The target is a bacterial HMA domain-containing protein: MSEIEFYVPAMHCAHCIHTIKMELHELNGVRAVEADLSSKKVRVQYEAPATPESIEKLLVEINYPPQKA

The starting binder is an antibody Fv: VH: EVQLVESGGGLVQPGGSLRLSCAASGFPFYRSRMNWVRQAPGKGLEWVGQIGSKRKDYTTHYAESVKGRFTISRDDSKNSLYLQMNSLKTEDTAVYYCARGLSGGPDSSYWGQGTTVTVSS VL: DIVMTQTPLSLSVTPGQPASISCKSSQSLVTPSSLTYLNWVLQKPGQSPQRLIYEISLRSSGVPDRFSGSGSGTDFTLKISRVEAEDVGVYYCMQDLSLPTFGQGTKLEIK

Folding the sequences together gives this model.
């Protein structure tokens, strides 16, 4: 079990949190997603076949690109 | 504009077969989980089955009442969802809806108009 | 299968008055990500179903704010603060934590 954290500045409301969590859970290997509106942080617990690269790619695809904080 | 249009419904005898189609447009069908939901006359909504996106290896799941008789498939190149119904029973009589995202974000839940299947002697 | 139980199954409401519909699930709908897979669907007479509420309390686009959802775990409520004539129809709660299941529906009528 691995964990990674992303800074997602486009995440600004409860609907955003729901969308990010639902879409990431469609990726095989994602086990848990935490999202915090105040910090704009998304933390993902994952295992194979999910990777940091596939998680980031999905975030970009759904218009929630992570950035350096 | 999101559209889901079902077709292929009709009258069939018990033991017969029908194939339903759902034409999708206005959203990224290829990454959407898709569902079939039915409603018998005068009754409530009953989930029939779902098919995952390519990321989920198109994994299918079915309600126990249809397992072994119904098969869901999709063709992402044609934005189309299918329901093959075999060994039909009178209790399969219903309006069949194609649905995107029974859950999901504020704009992600859409239902088609339905197509009617009548199974009777 | 997760069983969804709605009460009441029928409701007759004077226009302008509030309405409340209860839904209980046979098991918790909450995931480790604190995502709760509880939705409310309305089917107006002669129409296809439309989702009103997702994740307990989040309104779908275009749904008036007189509709509100609340609850946690296994107990959920849909409230309409002032019922209007256009609100008539059958209301279903639905879970999507596992294979989707619907409540039996609550028919709302204007008296």
């Amino acid at each position: 079990m691995s964990e990674i954290e992303f800074y997602v500045p486009a995440m600004h409301c409860a609907h955003c949190i729901h969308t990010i969590k639902m879409e990431l859970h469609e990726l095989n290997g994602v086990r848990a997603v935490e999202a915090d509106l105040s910090s704009k942080k998304v933390r993902v617990q994952y295992e194979a076949p999910a990777t940091p690269e596939s998680i980031e790619k999905l975030l970009v695809e759904i218009n929630y690109p992570p950035q350096k904080a | 504009e999101v559209q889901l249009v079902e077709s292929g419904g009709g009258l069939v005898q018990p033991g017969g077969s029908l194939r339903l189609s759902c034409a999708a447009s206005g959203f990224p069908f290829y990454r959407s989980r898709m569902n079939w939901v039915r409603q018998a006359p005068g009754k409530g909504l009953e989930w029939v089955g779902q098919i995952g996106s390519k990321r989920k290896d198109y994994t299918t799941h079915y309600a126990e009442s249809v397992k072994g008789r119904f098969t869901i498939s999709r063709d992402d190149s044609k934005n189309s969802l299918y329901l093959q119904m075999n060994s039909l029973k009178t209790e399969d009589t219903a309006v069949y809806y194609c649905a995107r995202g029974l859950s999901g974000g504020p704009d992600s839940s859409y239902w088609g108009q339905g197509t009617t299947v009548t199974v009777s002697s | 299968d997760i069983v969804m139980t709605q009460t009441p199954l029928s409701l007759s409401v004077t226009p302008g008055q509030p309405a409340s519909i209860s839904c209980k699930s046979s098991q918790s709908l909450v995931t480790p990500s604190s995502l709760t897979y509880l939705n409310w669907v309305l089917q107006k007479p002669g129409q296809s179903p439309q989702r009103l509420i997702y994740e307990i309390s989040l309104r779908s686009s275009g749904v008036p704010d007189r509709f509100s959802g609340s609850g946690s775990g296994t107990d959920f409520t849909l409230k309409i603060s002032r019922v209007e004539a256009e609100d008539v129809g059958v209301y279903y709660c639905m879970q999507d934590l596992s294979l989707p299941t619907f409540g039996q529906g609550t028919k709302l009528e204007i008296k």

The site is largely helical. One stretch of the target presents A14, H15, H18, T19, K21, M22, E23, H25 and E26, and another adds L58, E61 and I62. Loop residues L27 and N28 and strand residues R31, A32 and V33 complete the surface. Broadly, VL faces the histidines and M22, while VH faces the glutamates.

Binder residues carry the label VH or VL and are numbered sequentially along each chain; residues with neither label belong to the target. Every structure and every shift in binding described here comes from computation, not experiment. Each trial modifies the incumbent, the best design so far, and is compared with it.

## Trial 1: VL L58M

What happens when VL L58M puts a flexible methionine in place of a branched leucine in CDR-L2?

Prediction: Computed binding is essentially unchanged, and the incumbent stays. Leucine rests against A14, H15 and H18. Methionine keeps A14 and H15 but loses H18, as does VL L35. This position appears to accept either hydrophobic side chain.

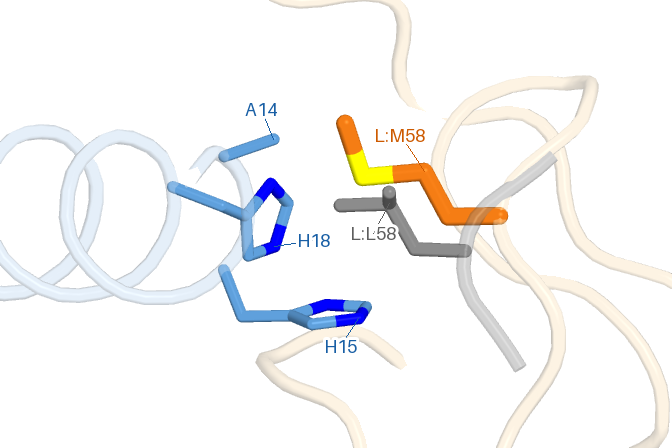
VL L58M beside target A14, H15 and H18, with the old side chain gray, the new one orange and target residues blue. The close-ups each come from a single predicted structure, whose polar contacts are dashed; the text counts only contacts that most of the models share.

## Trial 2: VL T31N

Does it matter if VL T31N exchanges a hydroxyl for an amide in CDR-L1?

Prediction: The variant is predicted to bind more tightly and becomes the incumbent. Threonine has no lasting contact with the target, and asparagine only grazes H25. So faint a contact does not readily explain the gain.

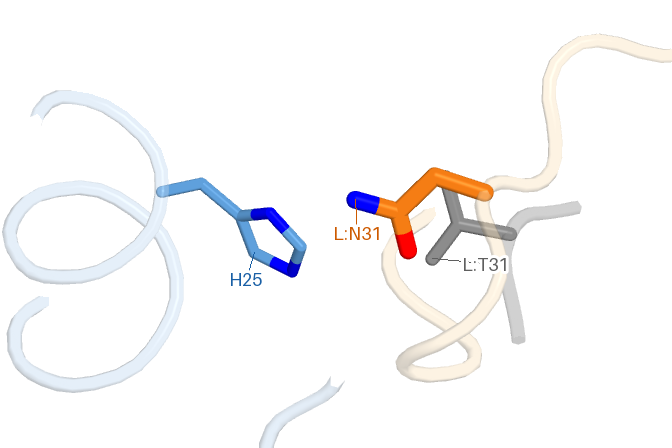
VL T31N with target H25.

## Trial 3: VL L35P + VL L58I

How does the design respond to VL L35P + VL L58I, which replace leucines in CDR-L1 and CDR-L2?

Prediction: Computed binding goes down sharply, and neither replacement is kept. In the incumbent, VL L35 lies against H18, K21 and M22, and VL L58 against A14, H15 and H18. The variant cannot be placed reliably on the target. Proline has less reach and restricts the backbone, making it a plausible cause, but the isoleucine may contribute too.

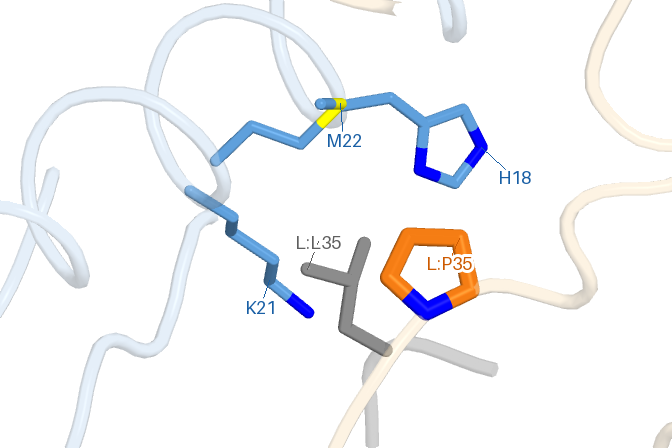
VL L35P with target H18, K21 and M22.

## Trial 4: VH R33Y + VL S33W

What follows when VH R33Y + VL S33W bring an aromatic ring into the first CDR of each chain?

Prediction: The pair is far inferior by the score and is dropped. VH R33 forms a salt bridge with E26, while VL S33 hydrogen-bonds with K21, H25 and the backbone of V33. No dependable bound arrangement emerges for the variant. Tyrosine removes a complementary charge and tryptophan may crowd a snug polar site; either could be responsible.

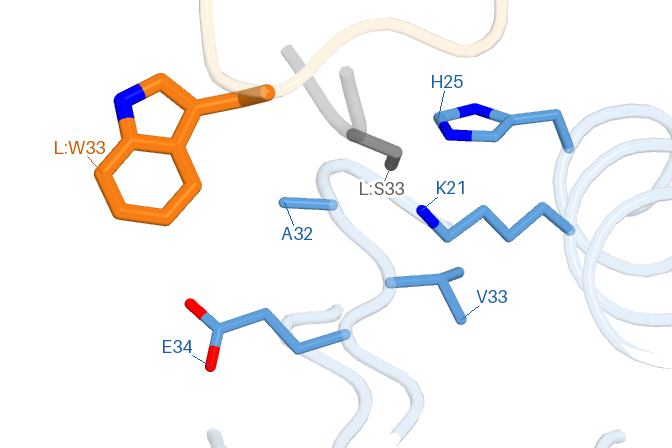
VL S33W, overlaid on the incumbent's pose, with target K21, H25, A32, V33 and E34.

## Trial 5: VH G105F + VL L58M

Suppose a phenylalanine in CDR-H3 accompanies the earlier methionine: what does VH G105F + VL L58M do?

Prediction: Computed affinity stays about level, so the incumbent remains. The glycine brushes H18 and T19, and the much larger phenylalanine only brushes H18 and E23. Methionine again gives up H18, while the backbone of VH G104 gains a hydrogen bond to it. The added ring seems to find little surface to cover.

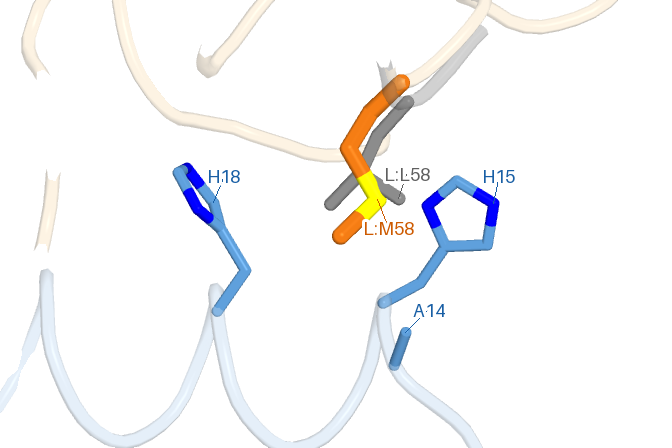
VL L58M with target A14, H15 and H18.

## Trial 6: VL E55I

What is the effect of VL E55I, which turns an acidic CDR-L2 residue hydrophobic?

Prediction: This design is predicted to bind more weakly and is set aside. Glutamate both touches H18 and hydrogen-bonds to it. Isoleucine lies against H18 and M22 but cannot form that bond, and VL L58 loses A14. Extra nonpolar contact apparently fails to repay the loss of a polar partner for the histidine.

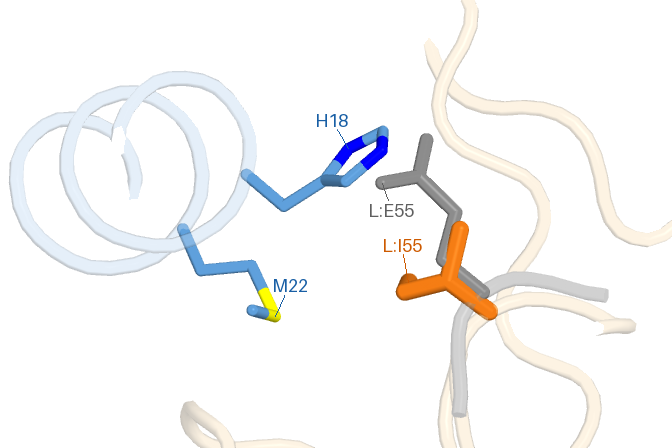
VL E55I with target H18 and M22.

## Trial 7: VL E55D

And what if VL E55D keeps the charge but shortens the side chain?

Prediction: Computed binding holds about steady, and glutamate stays. Aspartate preserves both the hydrogen bond and the packing with H18, and the VH G104 backbone adds a bond to that histidine. Together with the isoleucine result, this suggests that the carboxylate matters more than its exact reach.

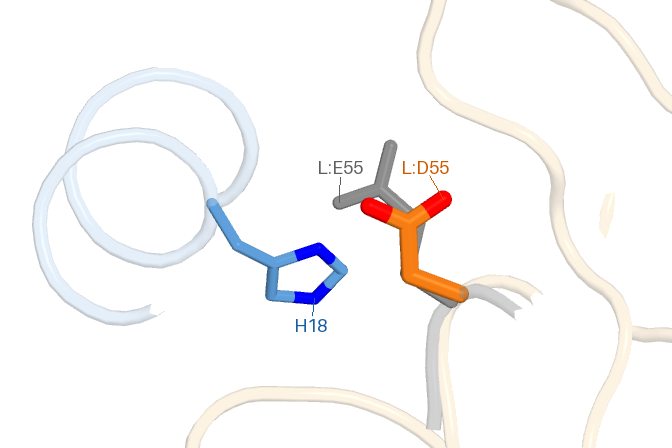
VL E55D with target H18.

## Trial 8: VH R31N + VL L35W

Where does VH R31N + VL L35W lead, with a charge removed from CDR-H1 and bulk added to CDR-L1?

Prediction: Modelled affinity is much lower, and the pair is discarded. In the incumbent, VH R31 only skims E61 and I62, whereas VL L35 sits against H18, K21 and M22. The variant's placement is too uncertain to read contacts from. Tryptophan may be too large for the leucine's space, although its effect cannot be separated from the loss of arginine.

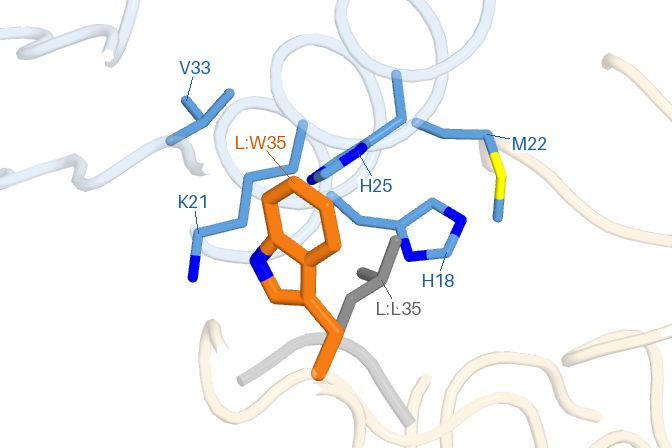
VL L35W, overlaid on the incumbent's pose, with target H18, K21, M22, H25 and V33.

## Trial 9: VH K56A

What comes of trimming a CDR-H2 lysine to a methyl group with VH K56A?

Prediction: The variant is predicted to bind far more weakly, so lysine stays. Lysine lies along E26 and hydrogen-bonds to N28; with alanine, no trustworthy complex emerges. This time a single replacement accounts for the loss. The position probably needs the long side chain and its positive tip beside this acidic patch.

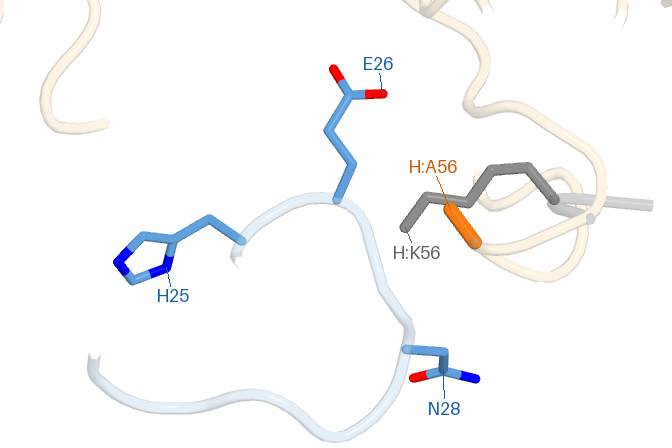
VH K56A with target H25, E26 and N28.

## Trial 10: VH R55Y + VH P106N

How does VH R55Y + VH P106N fare, placing tyrosine in CDR-H2 and asparagine in CDR-H3?

Prediction: Computed binding goes up, and both replacements join VL T31N in the incumbent. Arginine's salt bridge to E61 gives way to a tyrosine resting on E26 and L27. Asparagine touches H15, as proline does.

Elsewhere, VH S53 gains a hydrogen bond to E26, VH L102 meets M22 and the VH S103 backbone bonds to H18, while VL L35 loses H18. Both VH loops may settle more favorably, but neither replacement can be credited alone.

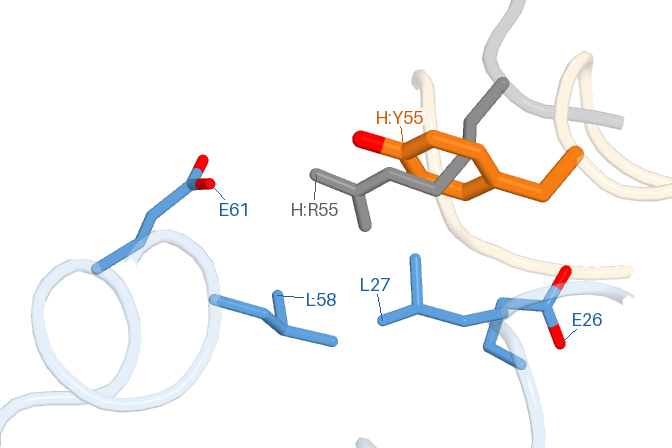
VH R55Y with target E26, L27, L58 and E61.

## Trial 11: VH R31T + VH S53T

What do threonines in CDR-H1 and CDR-H2 bring, in VH R31T + VH S53T?

Prediction: The result is inferior by the score and is not carried forward. In this incumbent, VH R31 forms a salt bridge with E23 and VH S53 bonds to E26. Neither threonine holds a stable contact. The bond from VH Y30 to E61 also disappears, as does the packing of VH Y55 on E26 and VH L102 on M22. Leaving the glutamates with fewer partners is a likely cost.

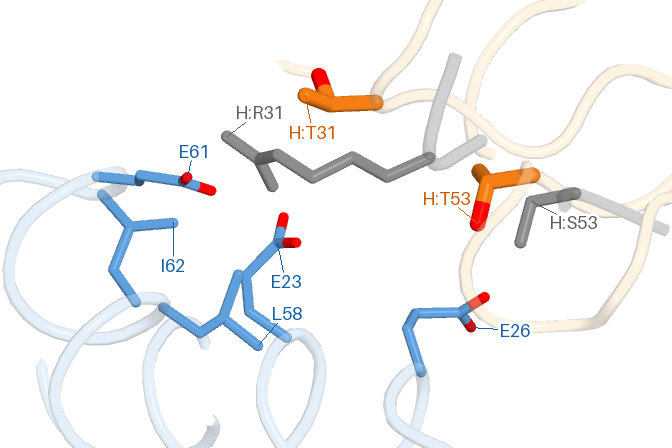
VH R31T + VH S53T with target E23, E26, L58, E61 and I62.

## Trial 12: VL L35E

What happens when VL L35E alone puts an acid in CDR-L1?

Prediction: Computed binding goes down steeply, and leucine is retained. Here leucine touches K21 and M22. Glutamate keeps K21 and gains a hydrogen bond to H18, but leaves M22. VH Y55 also loses E26, and the VH G104 backbone loses its bonds to T19 and E23. A new hydrogen bond seems poor compensation for putting a charge where a hydrophobic side chain covers methionine.

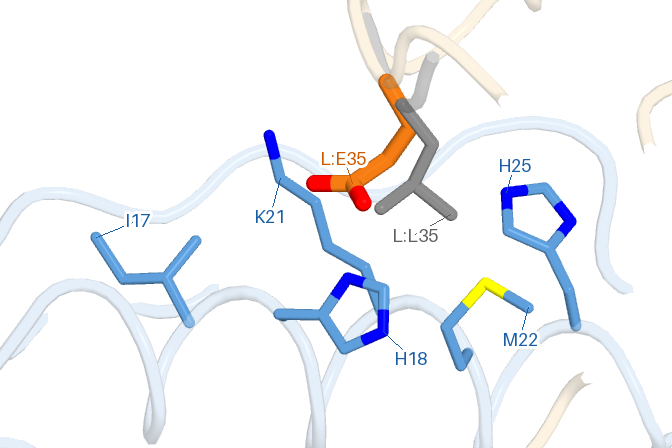
VL L35E with target I17, H18, K21, M22 and H25.

## Trial 13: VH S53Y

How does CDR-H2 take VH S53Y, which moves a hydroxyl to the end of a ring?

Prediction: Expected affinity is lower, so serine remains. Its hydrogen bond to E26 becomes a packing contact. VH R31 gains a bond to the E61 backbone and VL L35 regains H18, but VH Y30 loses E61, VH Y55 loses E26 and VH L102 loses M22. The same losses accompany the threonine pair, suggesting that extra bulk here disturbs the surrounding fit.

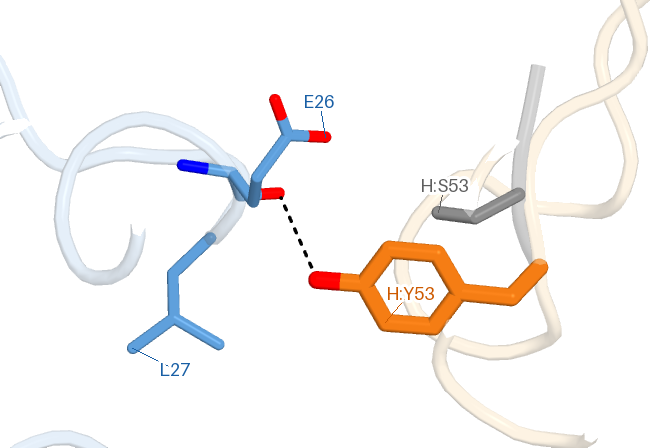
VH S53Y with target E26 and L27.

## Trial 14: VL Y37L

What does VL Y37L do by exchanging a CDR-L1 aromatic for a smaller aliphatic side chain?

Prediction: The variant is predicted to bind more tightly and takes over as incumbent. Both side chains rest on M22. With leucine, VL S33 packs against K21 instead of H25, VL L35 recovers H18, and the VH G104 backbone loses its bonds to T19 and E23. Leucine may let CDR-L1 fit more closely, though these mixed changes do not settle the reason.

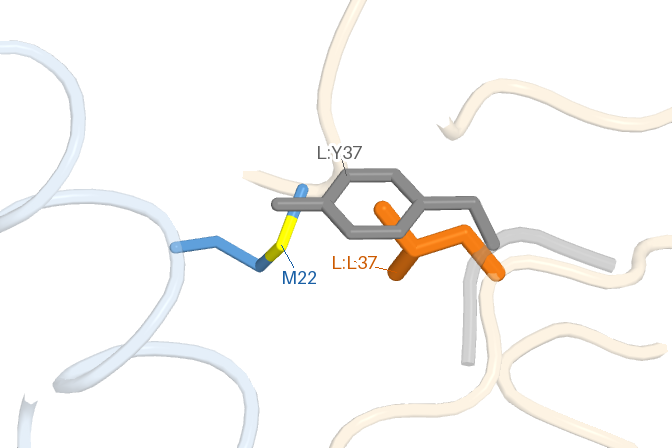
VL Y37L with target M22.

## Trial 15: VH L102Y + VH N106I

What results from VH L102Y + VH N106I, both in CDR-H3?

Prediction: The designs are about equal by the score, and the incumbent stands. Leucine now only grazes M22, whereas tyrosine lies against T19 and M22 and hydrogen-bonds to T19. Isoleucine loses asparagine's faint touch on H15. The effects may cancel or may both be small; added contacts alone do not ensure higher predicted affinity.

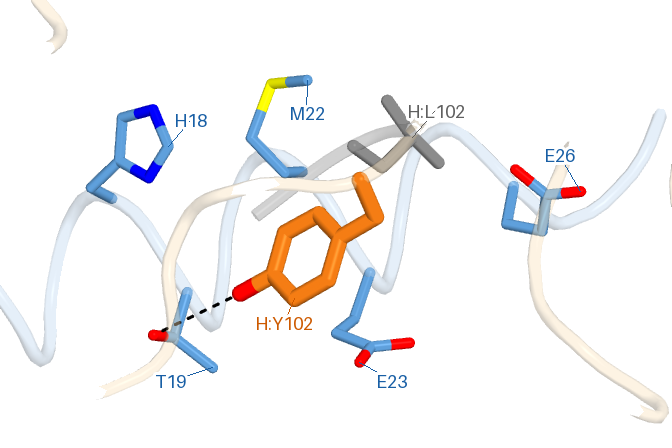
VH L102Y with target H18, T19, M22, E23 and E26.

## What the target asks of a binder

The best design of the series carries VH R55Y + VH P106N + VL T31N + VL Y37L. Its interface is modelled with confidence, and it is predicted to bind far more tightly than the start.

Its sequence is: VH: EVQLVESGGGLVQPGGSLRLSCAASGFPFYRSRMNWVRQAPGKGLEWVGQIGSKYKDYTTHYAESVKGRFTISRDDSKNSLYLQMNSLKTEDTAVYYCARGLSGGNDSSYWGQGTTVTVSS VL: DIVMTQTPLSLSVTPGQPASISCKSSQSLVNPSSLTLLNWVLQKPGQSPQRLIYEISLRSSGVPDRFSGSGSGTDFTLKISRVEAEDVGVYYCMQDLSLPTFGQGTKLEIK

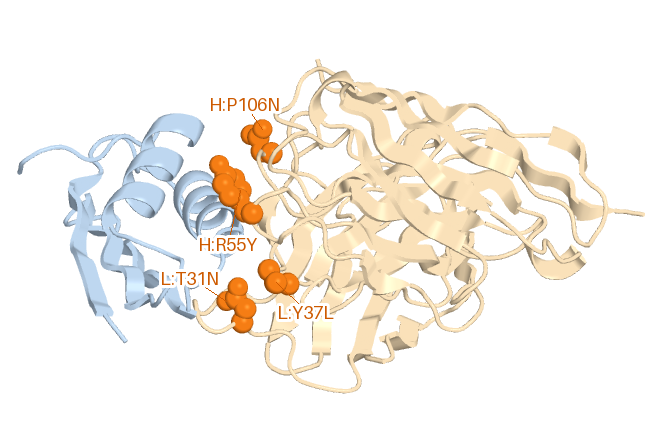
The final complex, with the target pale blue, the binder pale orange and side chains that differ from the start as orange spheres.

Around H18, K21 and M22, the predictions favor medium-sized hydrophobic side chains, with leucine at VL 35 and VL 37. Polar partners border this patch: VL S33 bonds with K21, H25 and V33, and VL Y54 with H15. Asparagine is preferred to threonine at VL 31, and VL 58 accepts leucine or methionine. Either acid suits VL 55 better than isoleucine, although the final model shows only packing between VL E55 and H18.

On the acidic side, the predictions favor positive charges and hydrogen-bond donors: VH R31 for E23, VH R33 and a small VH S53 for E26, VH Y30 for E61, and especially VH K56 beside H25, E26 and N28. Tyrosine at VH 55, covering E26 and L27, is favored in combination with asparagine at VH 106.

The predictions argue most directly against an acid at VL 35, alanine at VH 56, a ring at VH 53 and isoleucine at VL 55. Proline or tryptophan at VL 35, tryptophan at VL 33 and removal of either CDR-H1 arginine also look risky, though that evidence comes only from paired replacements.